The target is a toxin of the RelE/ParE family, part of a type II toxin-antitoxin system from the Bacteroidota/Chlorobiota group. The site is a largely helical face with an adjoining strand, and the binder is a nanobody. Residues are numbered sequentially along each chain shown, without an antibody numbering scheme.

Target sequence, possibly one domain of the protein: MDESKSLVVEYTSKSLNNALEISSYLRNRFSQKEVDTFYQALSEFEKIINHYPKLYKESKRLKIRRAVLSKVLSVYYRITKNKIVIIAILDNRWDESNKIQK

Starting nanobody: QVQLQESGGGLVQAGGSLRLSCTASGRTGRIVAVGWFRQAPGKEREFVATVIWVPGITDYADSVKGRFTISRDNAKNTVYLQMNSLKPEDTAVYYCAAGLGFRRTRSEDYLYWGQGTQVTVSS

Predicted complex (target, then binder):
Amino acid sequence: MDESKSLVVEYTSKSLNNALEISSYLRNRFSQKEVDTFYQALSEFEKIINHYPKLYKESKRLKIRRAVLSKVLSVYYRITKNKIVIIAILDNRWDESNKIQK
Amino acid sequence: QVQLQESGGGLVQAGGSLRLSCTASGRTGRIVAVGWFRQAPGKEREFVATVIWVPGITDYADSVKGRFTISRDNAKNTVYLQMNSLKPEDTAVYYCAAGLGFRRTRSEDYLYWGQGTQVTVSS
């Protein structure tokens, strides 16, 4: 019990930049409320994936899992040795030739 | 690994101000959130304030809102806690903490911790 298997959730530089781009878009198009909601959604995602790291199906080609957080927002992550690595956060509408999606 | 070093603690009279600093060294490129916690004698460690790498994205405990301001200087790998209108109940050891994700208001959200700096507010 004291040695719970809690995988560290970590973001790549790319995924942090993705988050910045999305929050900047939300602030400009809407308000700070939407920005706060976006970061809260990431926090809730981390909670879920920490308990259920394999919840989302893994792509066969790249060993990447796609979590659909909303109609327009997906989080892409990989499970490694002792980490959950968030590699991208994308607006589904921004990337019509998205090479990460299958 | 990440090492955190707090500074700026001390003794101050009620109504006064202090500015705490927390400087990170080591492998700092993935730090997402830096926060401040405090622990008074005989009490649980409690959340004070946190900031993520995006300016203006902060959270505060209700007991410090309007009096404390957290800010981050990424170029110096340093986070500041400006504490104004200090009260005797703010007396505690203040700890800096760093985390790798966006969950940030609980001590469990933080992987790296400083040694703490004493803040004492006299009446």

On the target, the strand runs from Val8 to Tyr11 and leads through Thr12 into the helical region. One stretch of that region presents Leu16, Leu20, Ser23 and Arg27, and another presents Tyr39, Leu42, Ser43, Glu46 and Lys47.

All structures and effects on binding described here come from structure prediction, and none from laboratory measurement. Each trial makes one change to the reference, meaning the best design so far, and is compared with it.

Trial 1 changes Arg103 to Tyr in the binder's CDR3, and predicted affinity decreases sharply. In the reference, Arg103 lies against the target's Ser43, Glu46 and Lys47 and has a backbone hydrogen bond with Glu46. The tyrosine variant has no reliable modelled pose, so its contacts cannot be read. A rigid, neutral ring may be a poor substitute for a flexible, positively charged chain beside an acidic residue.

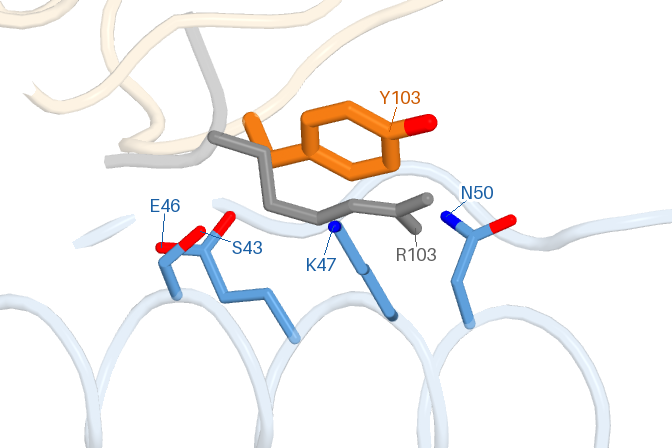
Arg103 to Tyr, with the old side chain in gray, the new one in orange and the target's Ser43, Glu46, Lys47 and Asn50 in blue. Throughout, dashed lines are the polar contacts of just the one model drawn; only those that persist from model to model count as bonds in the text.

Trial 2 changes Phe102 to Tyr, also in CDR3. The variant scores far below the reference. Phe102 packs among the target's Tyr11, Leu16, Tyr39 and Leu42, with a backbone hydrogen bond to Glu46. Tyrosine adds only a hydroxyl, yet the model can no longer place the binder with confidence. The likely reading is that this hydrophobic pocket has neither room nor a partner for a polar tip.

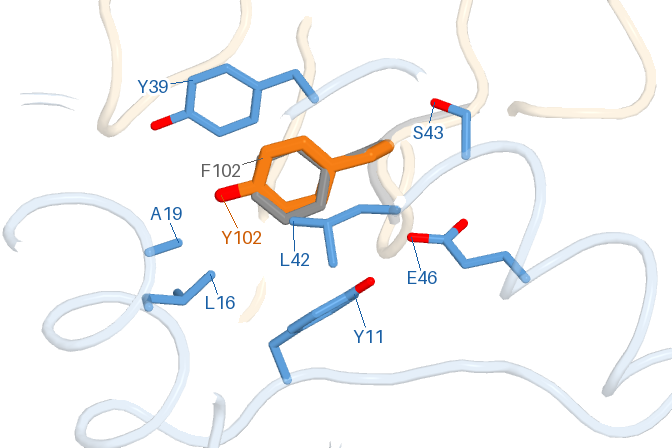
Phe102 to Tyr, laid onto the earlier design's pose, with the target's Tyr11, Leu16, Ala19, Tyr39, Leu42, Ser43 and Glu46.

In trial 3, changing Ile52 to Ser in CDR2 is predicted to diminish binding greatly. Isoleucine rests against the ring of the target's Tyr39, whereas the serine variant yields no dependable arrangement of the two proteins. Serine is small and polar, and probably cannot supply the hydrocarbon surface that covers an aromatic ring.

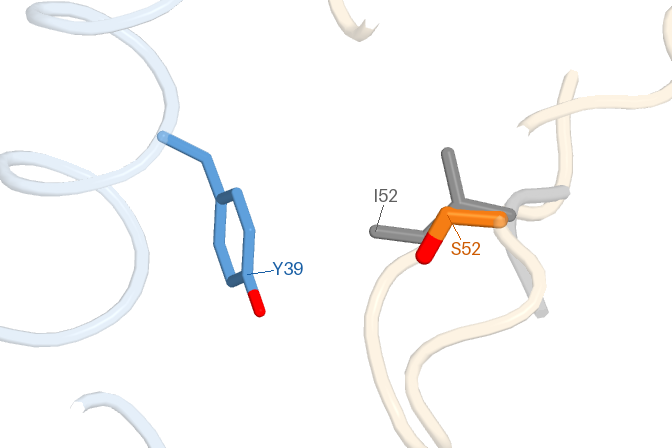
Ile52 to Ser beside the target's Tyr39.

Trial 4 changes Phe102 to Asn, with a strongly negative predicted effect. No trustworthy pose emerges to replace the one in which phenylalanine sits between the target's leucines and tyrosines. Asparagine would presumably leave much of that space empty while burying an amide that is better satisfied in water.

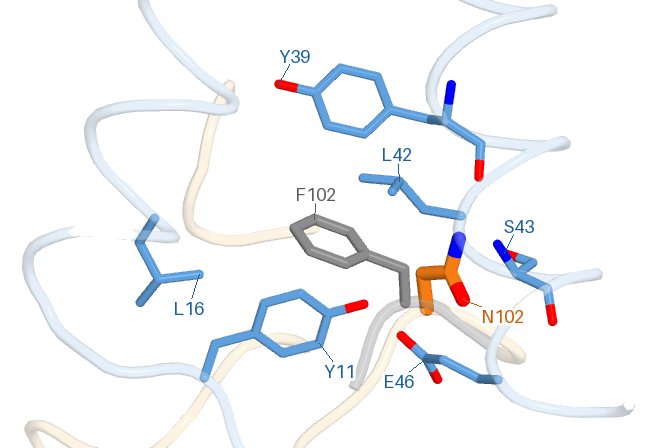
Asn in place of Phe102, overlaid on the earlier design's pose, near the target's Tyr11, Leu16, Tyr39, Leu42, Ser43 and Glu46.

Trial 5 changes Arg103 to Thr and scores well below the reference, by a large margin. The binder's position becomes uncertain. Threonine is short and branches next to the backbone, so it is unlikely to lie along the target's Glu46 and Lys47 as arginine does. Like tyrosine, it also removes the positive charge.

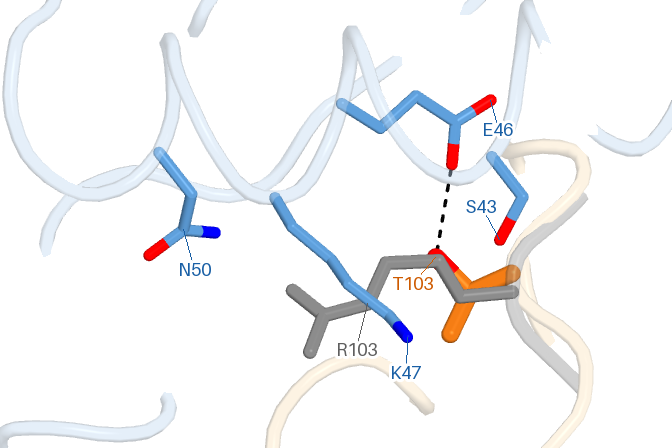
Arg103 to Thr, shown with the target's Ser43, Glu46, Lys47 and Asn50.

Trial 6 changes Phe102 to His, and predicted affinity decreases steeply. Histidine keeps a flat aromatic ring, but the variant does not settle convincingly on the target. Taken with tyrosine and asparagine, this suggests that aromatic character alone is insufficient: all three bring polar atoms to a pocket that phenylalanine fills with hydrocarbon.

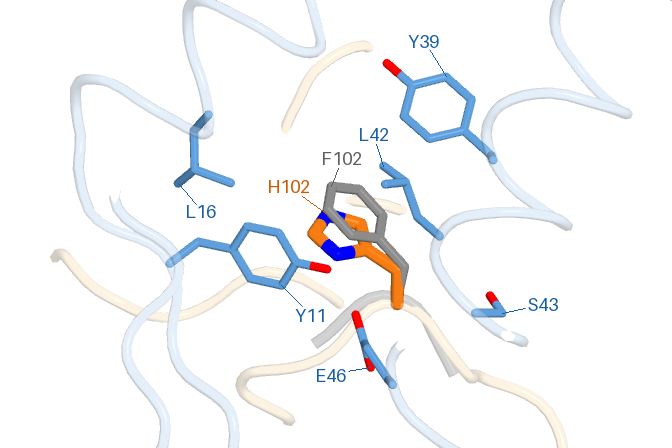
Phe102 to His, superimposed on the earlier design's pose, among the target's Tyr11, Leu16, Tyr39, Leu42, Ser43 and Glu46.

Trial 7 changes Arg30 to Tyr in CDR1. The predicted effect is large and negative. In the reference, Arg30 forms a salt bridge with the target's Glu10 and rests on Thr12, while the variant gives no pose firm enough to inspect. Tyrosine cannot pair charges with a glutamate, and its ring may fit this polar end of the strand less readily than a flexible chain.

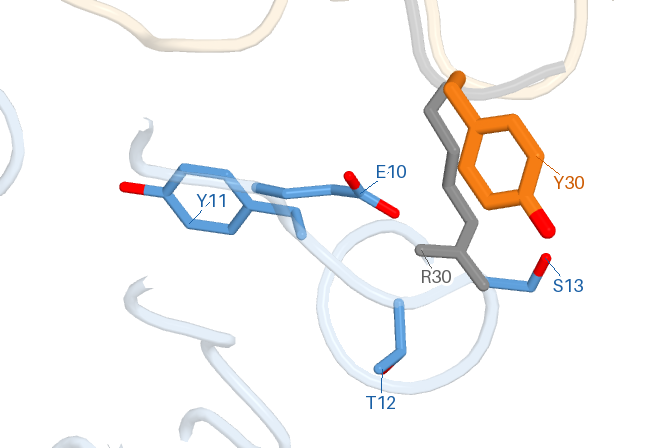
Arg30 to Tyr next to the target's Glu10, Tyr11, Thr12 and Ser13.

In trial 8, Gly101 to Pro in CDR3 is predicted to diminish binding severely. The glycine only grazes the target's Val9, Tyr11 and Glu46, so there is little direct contact to lose, yet the proline variant cannot be positioned reliably. The cause may lie in the backbone. Glycine allows conformations that proline forbids, and this one immediately precedes Phe102, whose placement could depend on that freedom.

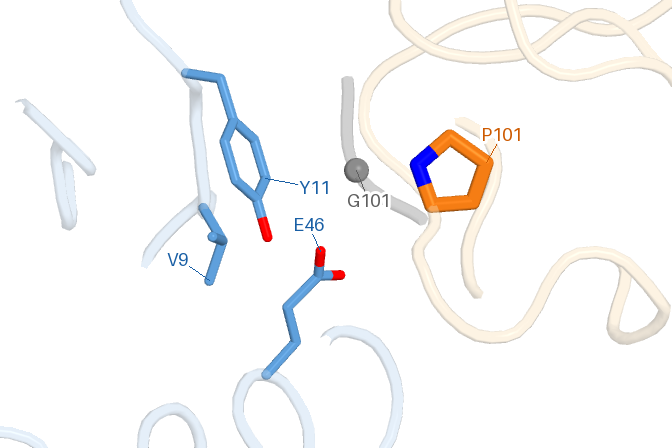
Gly101 to Pro, set onto the earlier design's pose, with the target's Val9, Tyr11 and Glu46.

Trial 9 changes Ile52 to Leu, and the variant scores above the reference. Both side chains pack against the target's Tyr39, so the contacts alone do not explain the gain. The two are equal in size and similarly hydrophobic, but leucine branches one carbon farther from the backbone, which may seat it better against the ring. Leu52 is carried forward in the new reference.

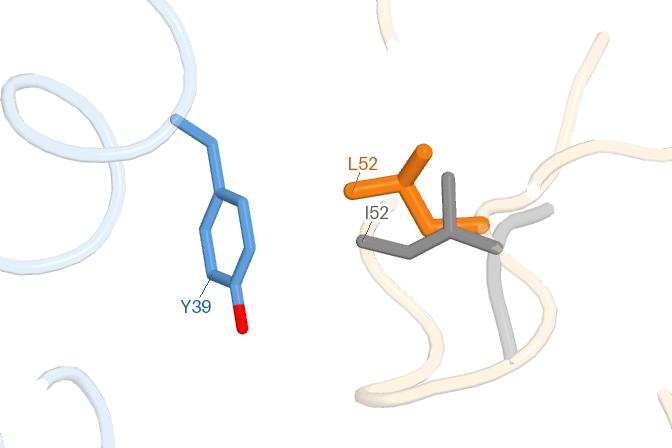
Ile52 to Leu beside the target's Tyr39.

Trial 10 changes Val54 to Thr in CDR2, and predicted affinity is essentially unchanged. In the current reference, Val54 makes only glancing contact with the target's Leu20 and Tyr39; threonine packs against Leu20. The two side chains have nearly the same shape, and the position seems peripheral enough to accept a hydroxyl in place of a methyl group. Val54 stays.

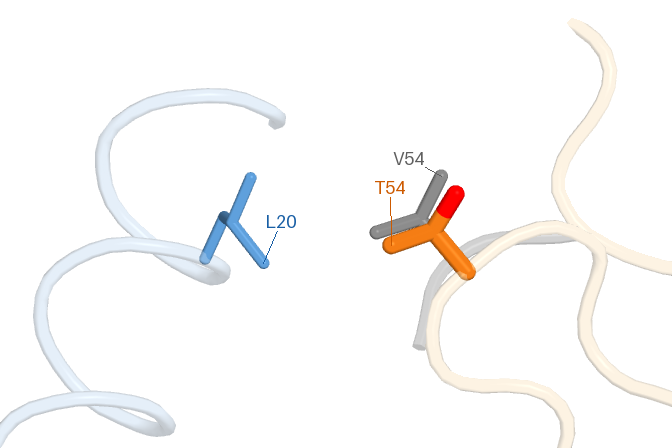
Val54 to Thr near the target's Leu20.

Trial 11 changes Arg30 to Asp, which scores far below the reference. Here Arg30 packs on the target's Thr12 without the earlier salt bridge, but replacing it still leaves the model unsure where the binder sits. Aspartate is much shorter and brings a negative charge near the target's Glu10. Since neutral tyrosine also fares badly, repulsion is unlikely to be the whole story, and the loss of arginine's reach and charge is a plausible common cause.

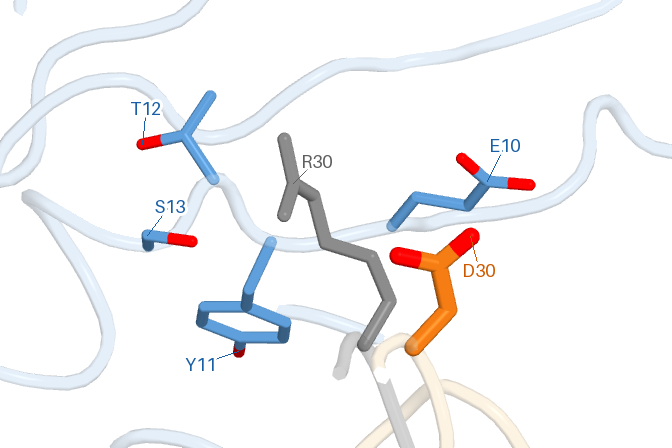
Asp replacing Arg30, with the target's Glu10, Tyr11, Thr12 and Ser13.

Trial 12 changes Arg103 to Leu, and the predicted effect is strongly negative. Leucine keeps the backbone hydrogen bond to the target's Glu46 and the packing on Glu46 and Lys47, but loses Ser43. Elsewhere, the binder's Leu100 gains a backbone-to-backbone hydrogen bond with the target's Tyr11 and the binder's Phe102 gains packing on Glu46, while its Leu52 comes away from Tyr39. This mixture of gains and losses does not clearly account for so large a drop, though the charge at position 103 is again missing.

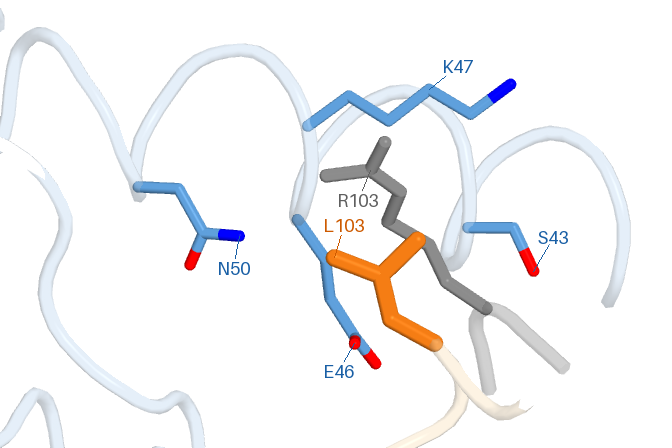
Arg103 to Leu against the target's Ser43, Glu46, Lys47 and Asn50.

In trial 13, Leu100 becomes Phe in CDR3, and predicted affinity decreases. Leucine packs against the target's Glu10, whereas phenylalanine merely brushes Val9, Glu10 and Tyr11. The larger side chain therefore makes the poorer contact, perhaps because a flat ring cannot nestle against the strand as a compact aliphatic group can.

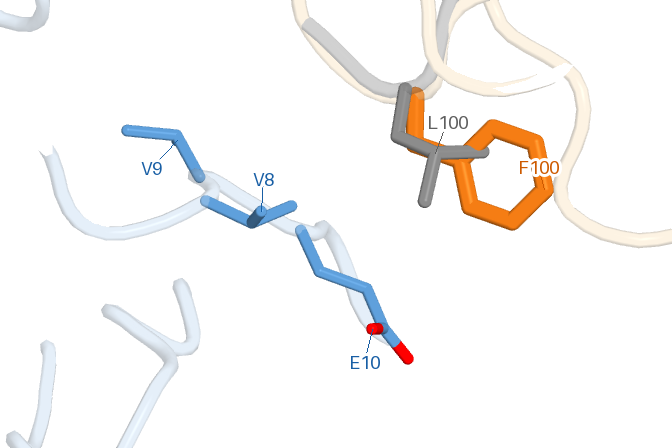
Leu100 to Phe alongside the target's Val8, Val9 and Glu10.

Trial 14 changes Leu52 to Val and is predicted to diminish binding substantially. Leucine lies on the target's Tyr39, but valine holds no consistent contact with the target. Valine is still hydrophobic, so the shortfall appears to be reach. That fits the whole series at this position: leucine and isoleucine meet the ring, while the smaller valine and serine both score far lower than the residues they replace.

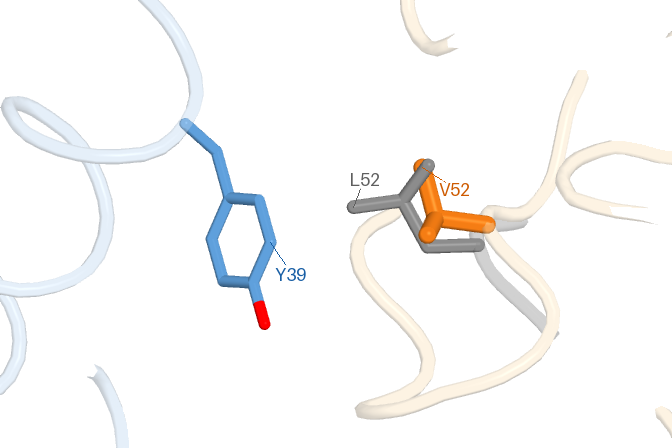
Leu52 to Val, with the target's Tyr39.

Trial 15 changes Pro55 to Thr in CDR2. It scores below the reference. Threonine packs on the target's Tyr39 just as proline does, but two more distant contacts disappear: the binder's Arg30 with the target's Thr12, and its Leu111 with the target's Val8. Giving up proline's rigidity without adding an interaction may let the binder shift, weakening its hold at the strand side of the site.

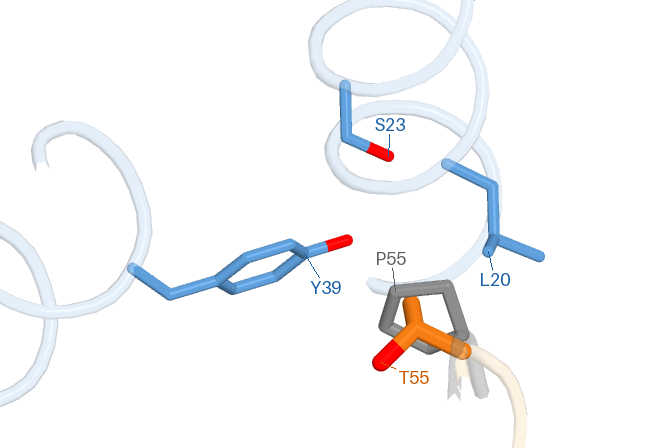
Pro55 to Thr near the target's Leu20, Ser23 and Tyr39.

Trial 16 changes Pro55 to Glu, which is predicted to boost binding. Glutamate retains the packing on the target's Tyr39 and extends it to Leu20. Its carboxylate is well supplied with partners, as the residue hydrogen bonds to Ser23 and Tyr39 and forms a salt bridge with Arg27. The hydrocarbon stem suits the hydrophobic patch and the charged tip suits its polar rim, a combination that plausibly repays the loss of proline where the shorter, neutral threonine does not. Glu55 joins Leu52 in the new reference.

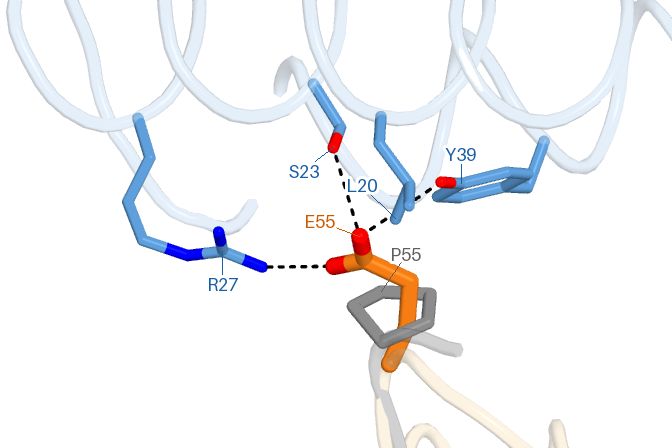
Pro55 to Glu, with the target's Leu20, Ser23, Arg27 and Tyr39.

Trial 17 changes Gly29 to Ser in CDR1, and the predicted effect is neutral. Either residue makes only marginal contact with the target's Leu16. The position apparently has room for a small side chain but offers it nothing useful to engage. The reference keeps Gly29.

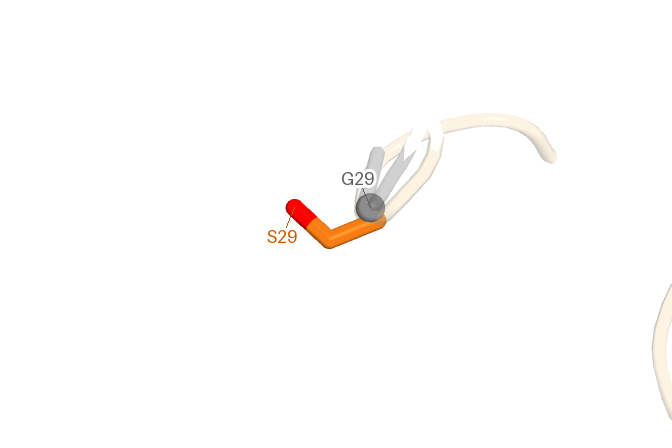
Gly29 to Ser, with no target residue near enough to be drawn.

In trial 18, Arg103 to Met scores far below the reference. Methionine preserves arginine's backbone hydrogen bond to the target's Glu46 and its packing on Glu46 and Lys47, and it also touches Ser43, which arginine does not in this reference. The contacts thus fail to explain the loss. Because methionine is long and flexible but uncharged, the result points toward arginine's charged end group, possibly through a general attraction to Glu46, although no salt bridge is modelled there.

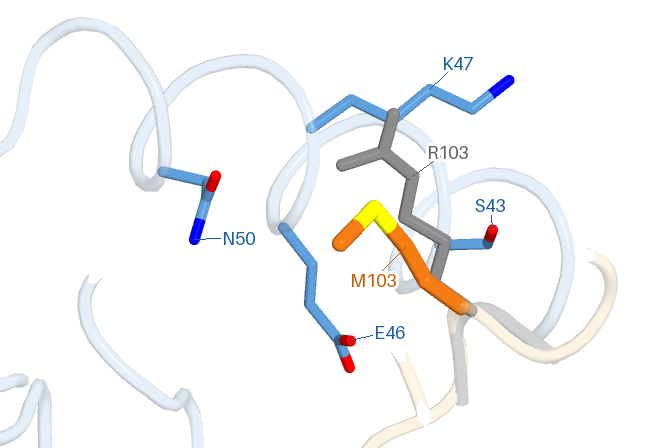
Met in place of Arg103, by the target's Ser43, Glu46, Lys47 and Asn50.

Trial 19 changes Arg103 to Leu, now with Glu55 present, and predicted affinity decreases sharply. Leucine packs on the target's Ser43, Glu46 and Lys47 and keeps the backbone hydrogen bond to Glu46. The binder's Phe102 gains a backbone hydrogen bond with the target's Ser43, while its Arg30 loses contact with Thr12. The side effects differ from those of trial 12 but the outcome is the same, which suggests that the absence of arginine itself is what counts.

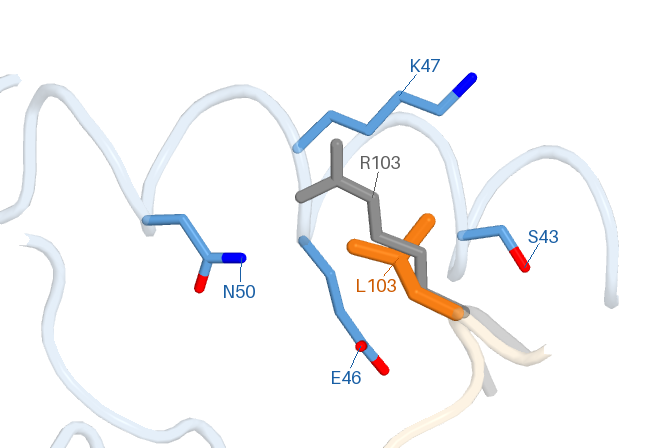
Arg103 to Leu, shown with the target's Ser43, Glu46, Lys47 and Asn50.

The best design overall is the one from trial 16, carrying Ile52 to Leu and Pro55 to Glu. It scores far above the starting nanobody, and its predicted interface is of moderate confidence.

Final nanobody: QVQLQESGGGLVQAGGSLRLSCTASGRTGRIVAVGWFRQAPGKEREFVATVLWVEGITDYADSVKGRFTISRDNAKNTVYLQMNSLKPEDTAVYYCAAGLGFRRTRSEDYLYWGQGTQVTVSS

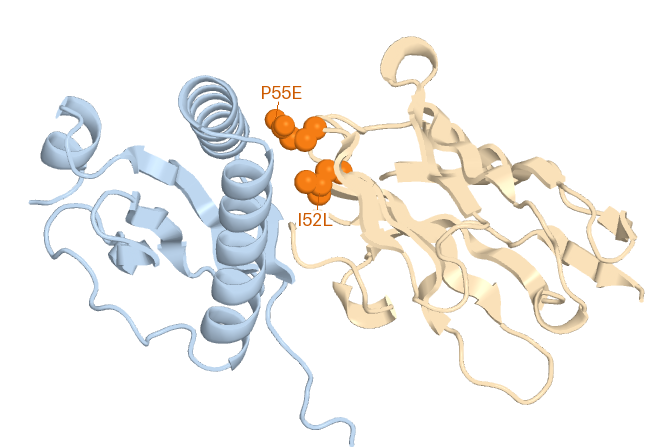
The whole final complex, with the target in pale blue, the binder in pale orange and the side chains that differ from the start as orange spheres.

For this target, the predictions favor a hydrophobic center bordered by well-placed charges. Binder position 102 wants phenylalanine for the pocket formed by the target's Tyr11, Leu16, Tyr39 and Leu42. Position 52 wants an aliphatic side chain long enough to reach Tyr39, with leucine the best tried, and the binder's Ile57 packs on the same residue. At position 55, glutamate is favored, lying across the target's Leu20 and Tyr39 to meet Ser23 and Arg27.

The predictions also favor arginine at binder position 103, along the target's Glu46 and Lys47, and at position 30, where in the final design it rests on Thr12 and hydrogen bonds to the backbone of Tyr11. The binder's Leu100 and Leu111 cover the strand at the target's Glu10 and Val8. Positions 29 and 54 tolerate the conservative changes tried, without predicted gain. The changes to avoid are polar groups at 102, short side chains at 52, replacement of either arginine, proline at 101, a bulky ring at 100 and threonine at 55.